Scientist: The target is a gamma-butyrobetaine hydroxylase-like N-terminal domain-containing protein from Pseudomonadota, and the binder is an antibody Fv.

Target: MIPENIILSENKKELTLEYGATKSVMSAEFLRVNSPSAEVKGHSPAQKKTVSGKRAVSINSIELVGNYAIKLIFDDGHATGIYTWQYLKELFNGKDKIWKEYITELRKKGLNRD

Starting Fv: VH: QVQLVQSGAEVKKPGSSVKVSCKASGYVFSIFAISWVRQAPGQGLEWMGRIDPNRDTANYAQKFQGRVTITADKSTSTAYMELSSLRSEDTAVYYCARELLVFNSGGTLGYWGQGTTVTVSS VL: QSVLTQPPSASGTPGQRVTISCSGSSSNIGSKGVNWYQQLPGTAPKLLIYDNNQRLRGVPDRFSGSKSGTSASLAISGLQSEDEADYYCAAWDSRTKTGVFGGGIKLTVL

Co-folded model of the target and the binder:
């Protein structure tokens, strides 16, 4: 469950979590738009917000929260998402589906990634 | 891939100090602790201390308390170990090592530097 | 002078099984995971086993670890000539809040 290694790409737009031989690569944009913060998820599924305009976002820094999570600090000022090891695994396992649903939701709402 | 590259060999006089660097790459430096371990010629491994760059806190083995300072520079992803008041008994290979996991494994050292030979002689 | 106690040497022949022991106390092996390191001559130590019996990726399955009370063991089955090395046990010590090592054991393959 806990990654053996955490790597931020040189341009700060890709986060890699290594679990033995398995590598979990997620973009900063993907992580940003799926932030577990109350600003994004709200207090119920109906309150969940479709965050747009994040194509160019990068991760400025990463902080360890206790021994159970990381906090990602994005260059757009968003720093309130606490990503548990479980949530990071869930995001990666569902990455393709979550991304497709996100793109569909952007189109449906007349929004875009720019 | 995690790499720890240490500074080169040093020859020092008794009573002086040495500062060994450990440049880390291949991971987010700030969230993994680094320990320092030494090995005198023909002897076993000896744990010296560790730095937690996330909290900027260090702890040391009792034997070295007062003579060793372990620090980290997050901007350069580099850890340092400085040992003062050197004696001939401090002649050893000094290793830096990254902890395997992000928490509570101060004795679990998953990735090792190549070692830095420090020779203390008059 | 090491906090953890290991015999100074052991030997075996190719194909044999050898067991390397490590003895500690309640504040280290008795309450914390035991790690095992291999050190080939002239090289940095290499982690083999962590948390008593967890084999690091890439380590052959003929290496196995176990713990009972304040004692731990590293077993090497199907001994090979390249297994000739120094082996160290290690653990965290909760009383001193430090890492501790055994004195090391030189394994000779005859």
């Amino acid at each position: 469950m806990i990654p053996e290694n955490i790597i931020l790409s040189e341009n700060k737009k890709e986060l890699t979590l290594e679990y033995g031989a398995t590598k979990s690569v997620m973009s900063a944009e993907f992580l940003r738009v799926n932030s577990p913060s109350a600003e994004v998820k709200g207090h119920s599924p109906a309150q969940k917000k479709t965050v747009s305009g994040k194509r160019a976002v990068s991760i400025n820094s990463i902080e360890l929260v206790g021994n159970y999570a990381i906090k990602l600090i994005f260059d757009d000022g968003h720093a309130t998402g606490i990503y548990t090891w479980q949530y990071l695994k869930e995001l990666f396992n569902g990455k393709d589906k979550i991304w497709k649903e996100y793109i569909t939701e952007l189109r449906k709402k007349g929004l875009n990634r720019d | 891939q995690v790499q720890l590259v240490q500074s080169g060999a040093e020859v020092k006089k008794p009573g002086s100090s040495v500062k060994v660097s450990c440049k880390a790459s291949g991971y987010v430096f700030s969230i993994f602790a680094i320990s320092w371990v030494r090995q005198a010629p023909g002897q076993g491994l000896e744990w010296m201390g560790r730095i937690d760059p996330n909290r900027d806190t260090a702890n040391y083995a009792q034997k070295f308390q007062g003579r060793v300072t372990i620090t980290a520079d997050k901007s350069t992803s580099t850890a340092y170990m400085e040992l003062s008041s050197l004696r001939s008994e401090d002649t050893a290979v000094y290793y830096c090592a990254r902890e395997l996991l992000v928490f509570n494994s101060g004795g679990t050292l998953g990735y090792w530097g190549q070692g830095t030979t420090v020779t203390v002689s008059s | 002078q090491s906090v953890l106690t290991q015999p100074p040497s052991a030997s075996g022949t190719p194909g044999q099984r050898v067991t390397i022991s490590c003895s500690g106390s309640s504040s280290n092996i008795g309450s914390k995971g035991v790690n095992w390191y291999q050190q080939l001559p002239g090289t940095a130590p290499k982690l083999l086993i962590y948390d008593n019996n967890q084999r690091l990726r890439g380590v052959p399955d003929r290496f196995s670890g176990s713990k009972s009370g304040t004692s731990a063991s590293l077993a090497i089955s199907g001994l090979q000539s390249e297994d000739e090395a120094d082996y160290y046990c290690a653990a965290w010590d909760s009383r001193t809040k430090t890492g501790v090592f055994g004195g090391g054991i030189k394994l000779t393959v005859l």

Where is the site?

Colleague: Mostly on target strands E4 to L8 and I62 to L64, along with helical W85 and loop residues I2, G20, A21 and N67. HC and LC mark the antibody's heavy and light chains, each numbered sequentially. All structures and outcomes here come from computation, not from an assay.

Scientist: What does HC Y27L/I31Y do in CDR-H1?

Colleague: HC Y27 only grazes target N5, I6 and I7, while HC I31 rests against target I6, E63 and L64. Predicted affinity falls sharply. The variant has no reliable pose, so contacts cannot explain the loss.

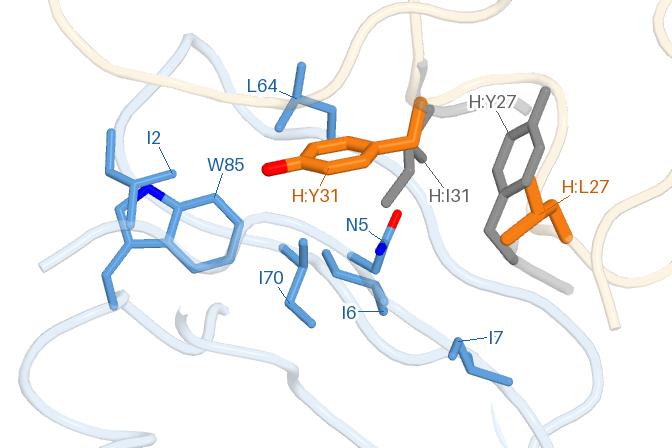
HC Y27L/I31Y near target N5, I6, I7 and L64, with old side chains gray, new ones orange and target residues blue. Throughout, dashed lines are the polar contacts of just the one model drawn; the description keeps to bonds found in a majority of the models.

Scientist: And HC G26L/I31Y?

Colleague: HC G26 brushes target N5 and I7, and HC I31 sits as before. The predicted effect is strongly negative, again without a dependable pose. The shared tyrosine may be too bulky, though neither trial isolates it.

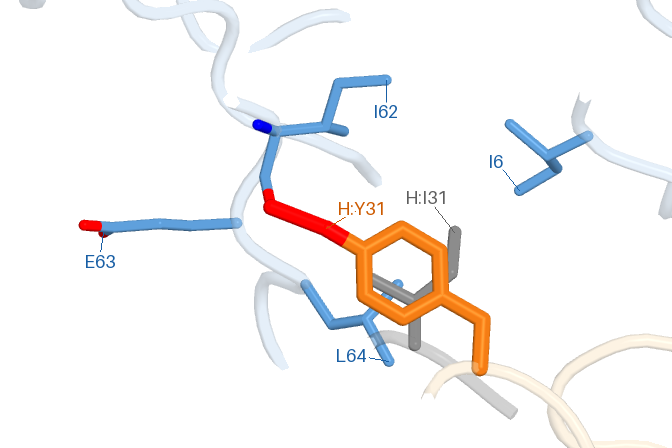
HC I31Y beside target I6, I62, E63 and L64.

Scientist: What about LC R57Y in CDR-L2?

Colleague: The arginine lies against target G20 and A21 and hydrogen-bonds to the G20 backbone. The mutation is expected to enhance affinity, so this variant becomes the parent, the design to build on and compare against. Tyrosine keeps both contacts without the bond. Elsewhere, HC L101 gains target L64 and W85, while HC S30 loses its bond to target I62, HC I31 leaves target I6, and HC F32 leaves target E4. The benefit may reflect this resettling as much as the ring itself.

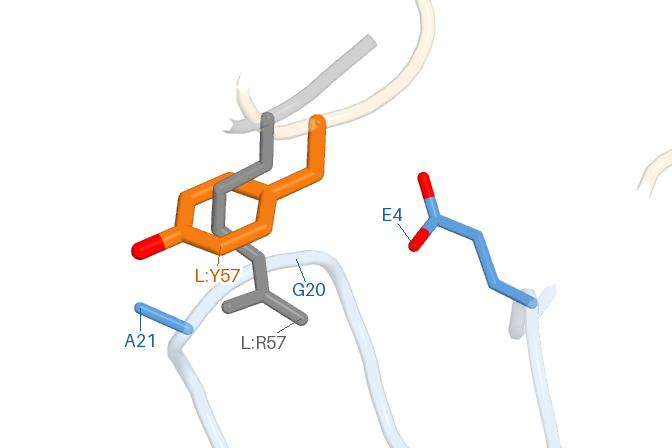
LC R57Y with target E4, G20 and A21.

Scientist: How does HC F32L/R98Y fare?

Colleague: HC F32 covers target N5 and I6, and HC R98, in CDR-H3, hydrogen-bonds to target N5 and the E4 backbone. Predicted affinity falls steeply, and the antibody cannot be placed with confidence. Losing either the aromatic packing or the arginine's bonds could be responsible.

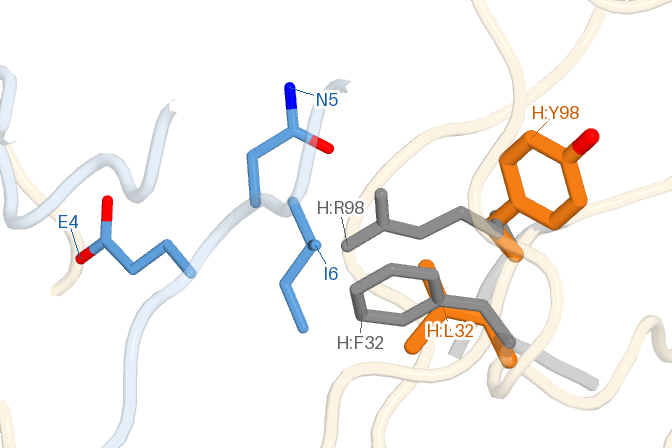
HC F32L/R98Y laid onto the parent's pose, near target E4, N5 and I6.

Scientist: What happens with HC I31L/F103P?

Colleague: HC I31 now contacts target I62, E63 and L64, while HC F103, in CDR-H3, only skims target I2 and N67. Predicted affinity rises, and both mutations carry forward. Leucine keeps those three contacts and adds target I6, while proline settles against target I2. Leucine may bridge the two strands better, and proline may stiffen its loop, but their contributions cannot be separated.

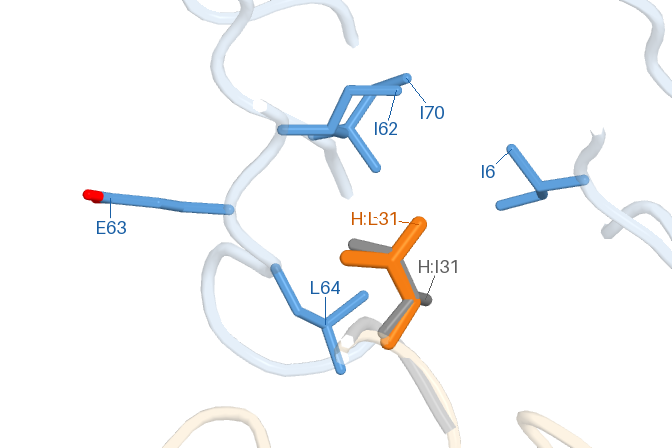
HC I31L among target I6, I62, E63 and L64.

Scientist: And HC V28T with LC Y57R?

Colleague: HC V28 touches target I6, I7 and L8, with a backbone-to-backbone hydrogen bond to I6. LC Y57 rests on target G20 and A21. The pair is expected to reduce affinity, so the parent stays. Threonine keeps the backbone bond but trades its packing for hydrogen bonds to the target I6 and L8 backbones. Arginine touches only target G20, and HC L31 loses target E63. This hydrophobic stretch probably prefers a nonpolar partner, although the LC mutation may contribute.

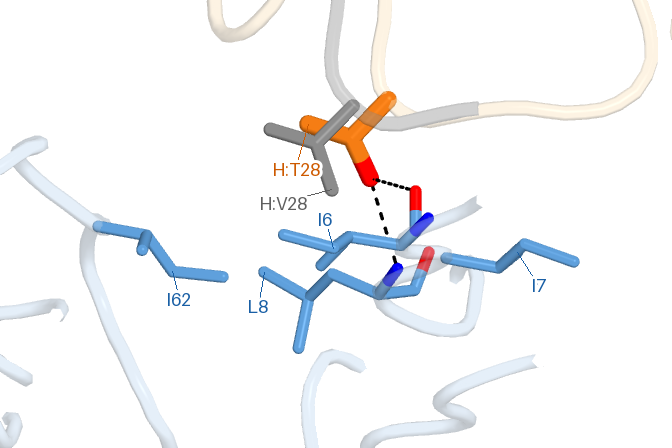
HC V28T beside target I6, I7, L8 and I62.

Scientist: What does HC G26I/V28I give?

Colleague: The glycine lightly touches target N5 and I7, and the valine lies along target I6 to L8. The predicted effect is negative. Yet HC I26 packs against target I7, HC I28 adds target I62, and HC Y111 gains a hydrogen bond to target N5. The contacts don't explain the decline; crowding or lost glycine flexibility might.

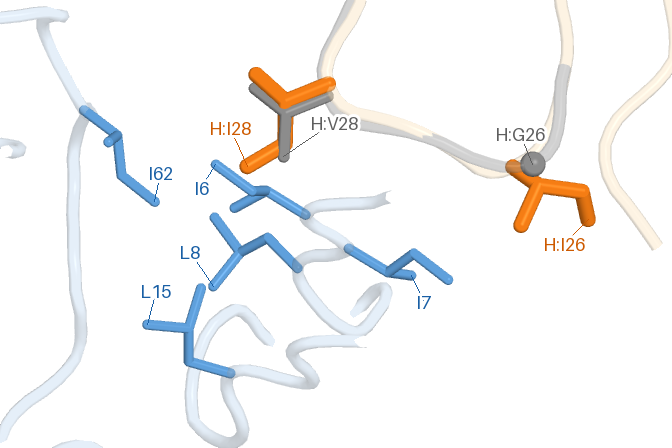
HC G26I/V28I with target I6, I7, L8 and I62.

Scientist: How about HC G26D/R98K?

Colleague: That replaces the same glycine, plus the arginine bonded to target E4 and N5. Predicted affinity falls. Aspartate just grazes target I7 and lysine keeps both bonds, while HC F32 gains target E4 and HC Y111 bonds to target N5. These contacts offer no clear cause, and either mutation could carry the cost.

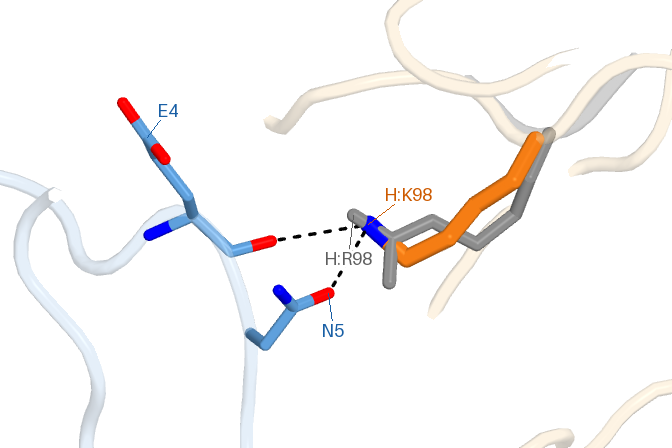
HC R98K beside target E4 and N5.

Scientist: And HC L31Y/F32P?

Colleague: HC L31 spans target I6 and I62 to L64, and HC F32 meets target N5 and I6. This is expected to reduce affinity greatly. No trustworthy pose emerges, but tyrosine may crowd the strands, and proline removes an aromatic ring and could distort CDR-H1.

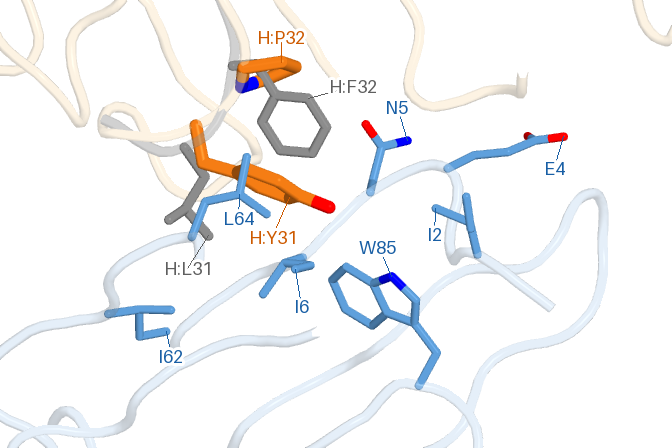
HC L31Y/F32P near target N5, I6, I62 and L64.

Scientist: What comes of HC N54Y/L101Y?

Colleague: HC N54, in CDR-H2, touches target L64 and hydrogen-bonds to its backbone. HC L101, in CDR-H3, nestles against target L64 and W85. The predicted effect is heavily negative. HC Y54 loses the bond and meets target E63 instead, while HC Y101 contacts target I2 and L64 but not W85. HC V28 also loses target L8, and HC L31 loses target E63, suggesting that one or both rings displace CDR-H1.

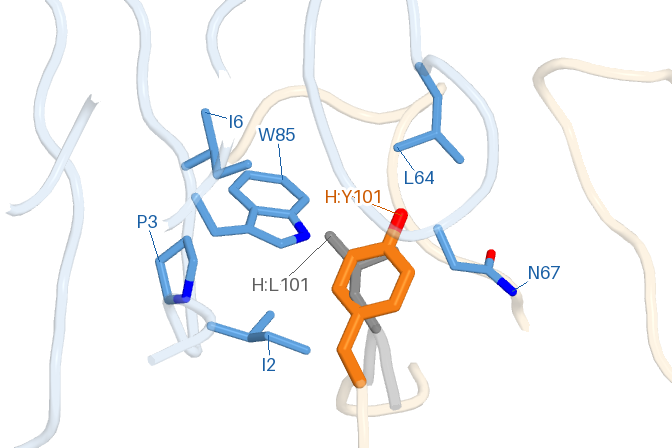
HC L101Y among target I2, L64, N67 and W85.

Scientist: What does HC L101T do?

Colleague: It replaces only that leucine against target L64 and W85, and predicted affinity falls. Threonine touches target I2 and E4 instead, while HC V102 picks up target L64 and HC F32 gains target E4. A small polar side chain probably covers the hydrophobic patch poorly.

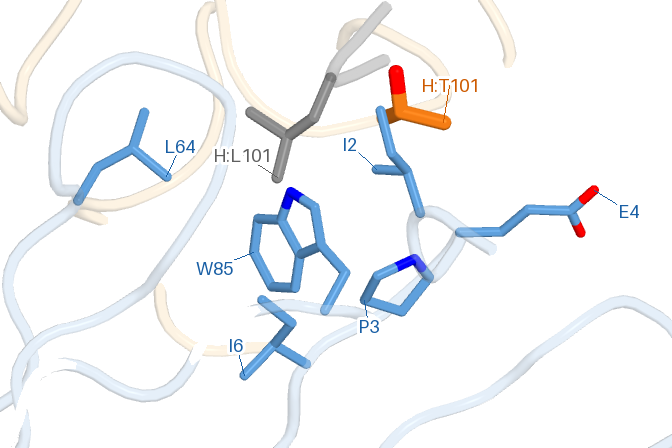
HC L101T with target I2, E4, L64 and W85.

Scientist: And HC L101I/Y111R?

Colleague: Alongside the same leucine, this changes HC Y111, a CDR-H3 residue that scarcely reaches target E4. The predicted effect is positive, making this the parent. Isoleucine holds target L64 and W85 and adds I2 and N67, and the HC V102 backbone gains a hydrogen bond to target N67. HC R111 makes no lasting target contact, so isoleucine's fit is the likelier cause, though the trial doesn't isolate it.

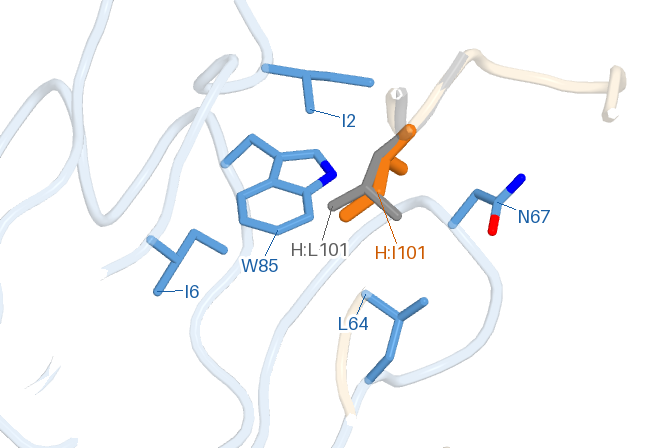
HC L101I among target I2, L64, N67 and W85.

Scientist: How does LC L56A/Y57R compare?

Colleague: LC L56 brushes target E4, and LC Y57 lies on target G20 and A21. Predicted affinity is essentially unchanged, and the parent is retained. Alanine has no stable target contact, while arginine touches target G20 and bonds to its backbone. Tyrosine's earlier advantage may depend on the surrounding residues, or alanine may offset its loss.

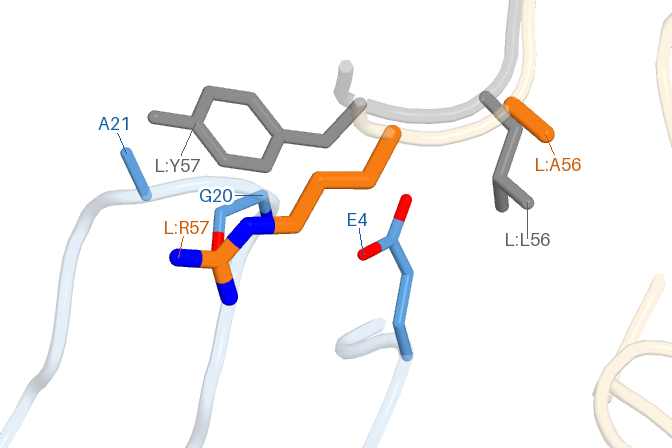
LC L56A/Y57R near target E4, G20 and A21.

Scientist: What about HC F32Q?

Colleague: The phenylalanine sits against target N5 and I6. Replacing it is expected to reduce affinity severely. Glutamine merely skims target E4, and the HC G26 backbone loses a hydrogen bond to target N5. The ring probably both covers the strand and supports CDR-H1, consistent with the losses in the leucine and proline variants.

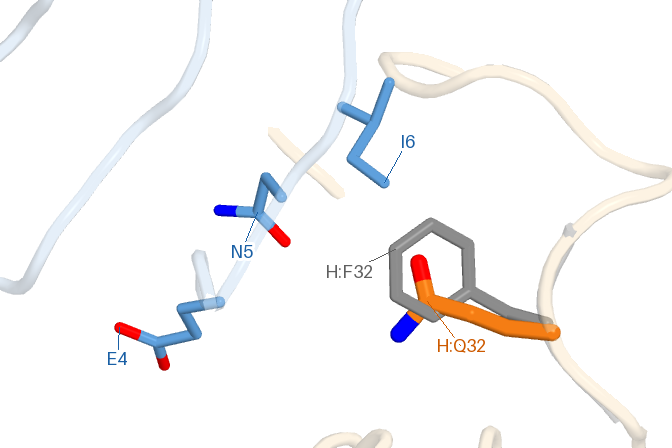
HC F32Q beside target E4, N5 and I6.

Scientist: Which design is best overall?

Colleague: The one carrying HC I31L/L101I/F103P/Y111R and LC R57Y. Its predicted affinity is far above the starting design's, and its interface is modelled with confidence.

Its sequence: VH: QVQLVQSGAEVKKPGSSVKVSCKASGYVFSLFAISWVRQAPGQGLEWMGRIDPNRDTANYAQKFQGRVTITADKSTSTAYMELSSLRSEDTAVYYCARELIVPNSGGTLGRWGQGTTVTVSS VL: QSVLTQPPSASGTPGQRVTISCSGSSSNIGSKGVNWYQQLPGTAPKLLIYDNNQRLYGVPDRFSGSKSGTSASLAISGLQSEDEADYYCAAWDSRTKTGVFGGGIKLTVL

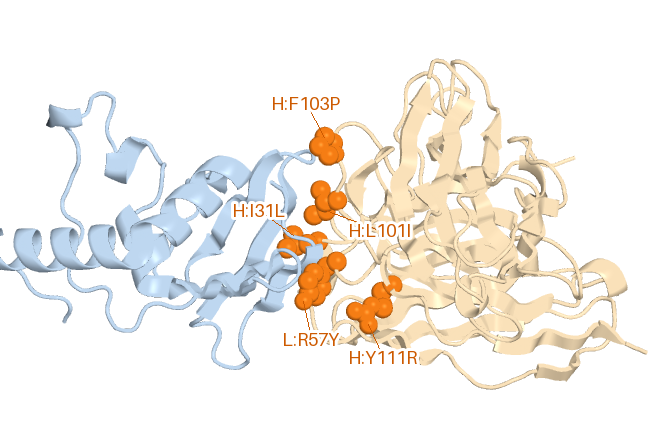
The whole final complex, with the target pale blue, the binder pale orange and side chains that differ from the start as orange spheres.

Scientist: So what does this target want from a binder?

Colleague: The predictions favor closely fitting nonpolar side chains: valine at HC 28 along target I6 to L8, leucine at HC 31 across both strands, phenylalanine at HC 32 over target N5 and I6, and isoleucine at HC 101 against target L64 and W85. Hydrogen bonds accompany that packing, from HC R98 to target E4 and N5, HC N54 to target L64, and the HC V28 backbone to target I6. On the target's loops, HC P103 suits I2 and LC Y57 suits G20 and A21, though LC R57 can be tolerated.

They most directly disfavor the polar replacements HC F32Q and HC L101T. Tyrosine at HC 31, 54, 98 or 101 and replacements of HC G26 or V28 also look unfavorable, though that evidence comes only from paired mutations.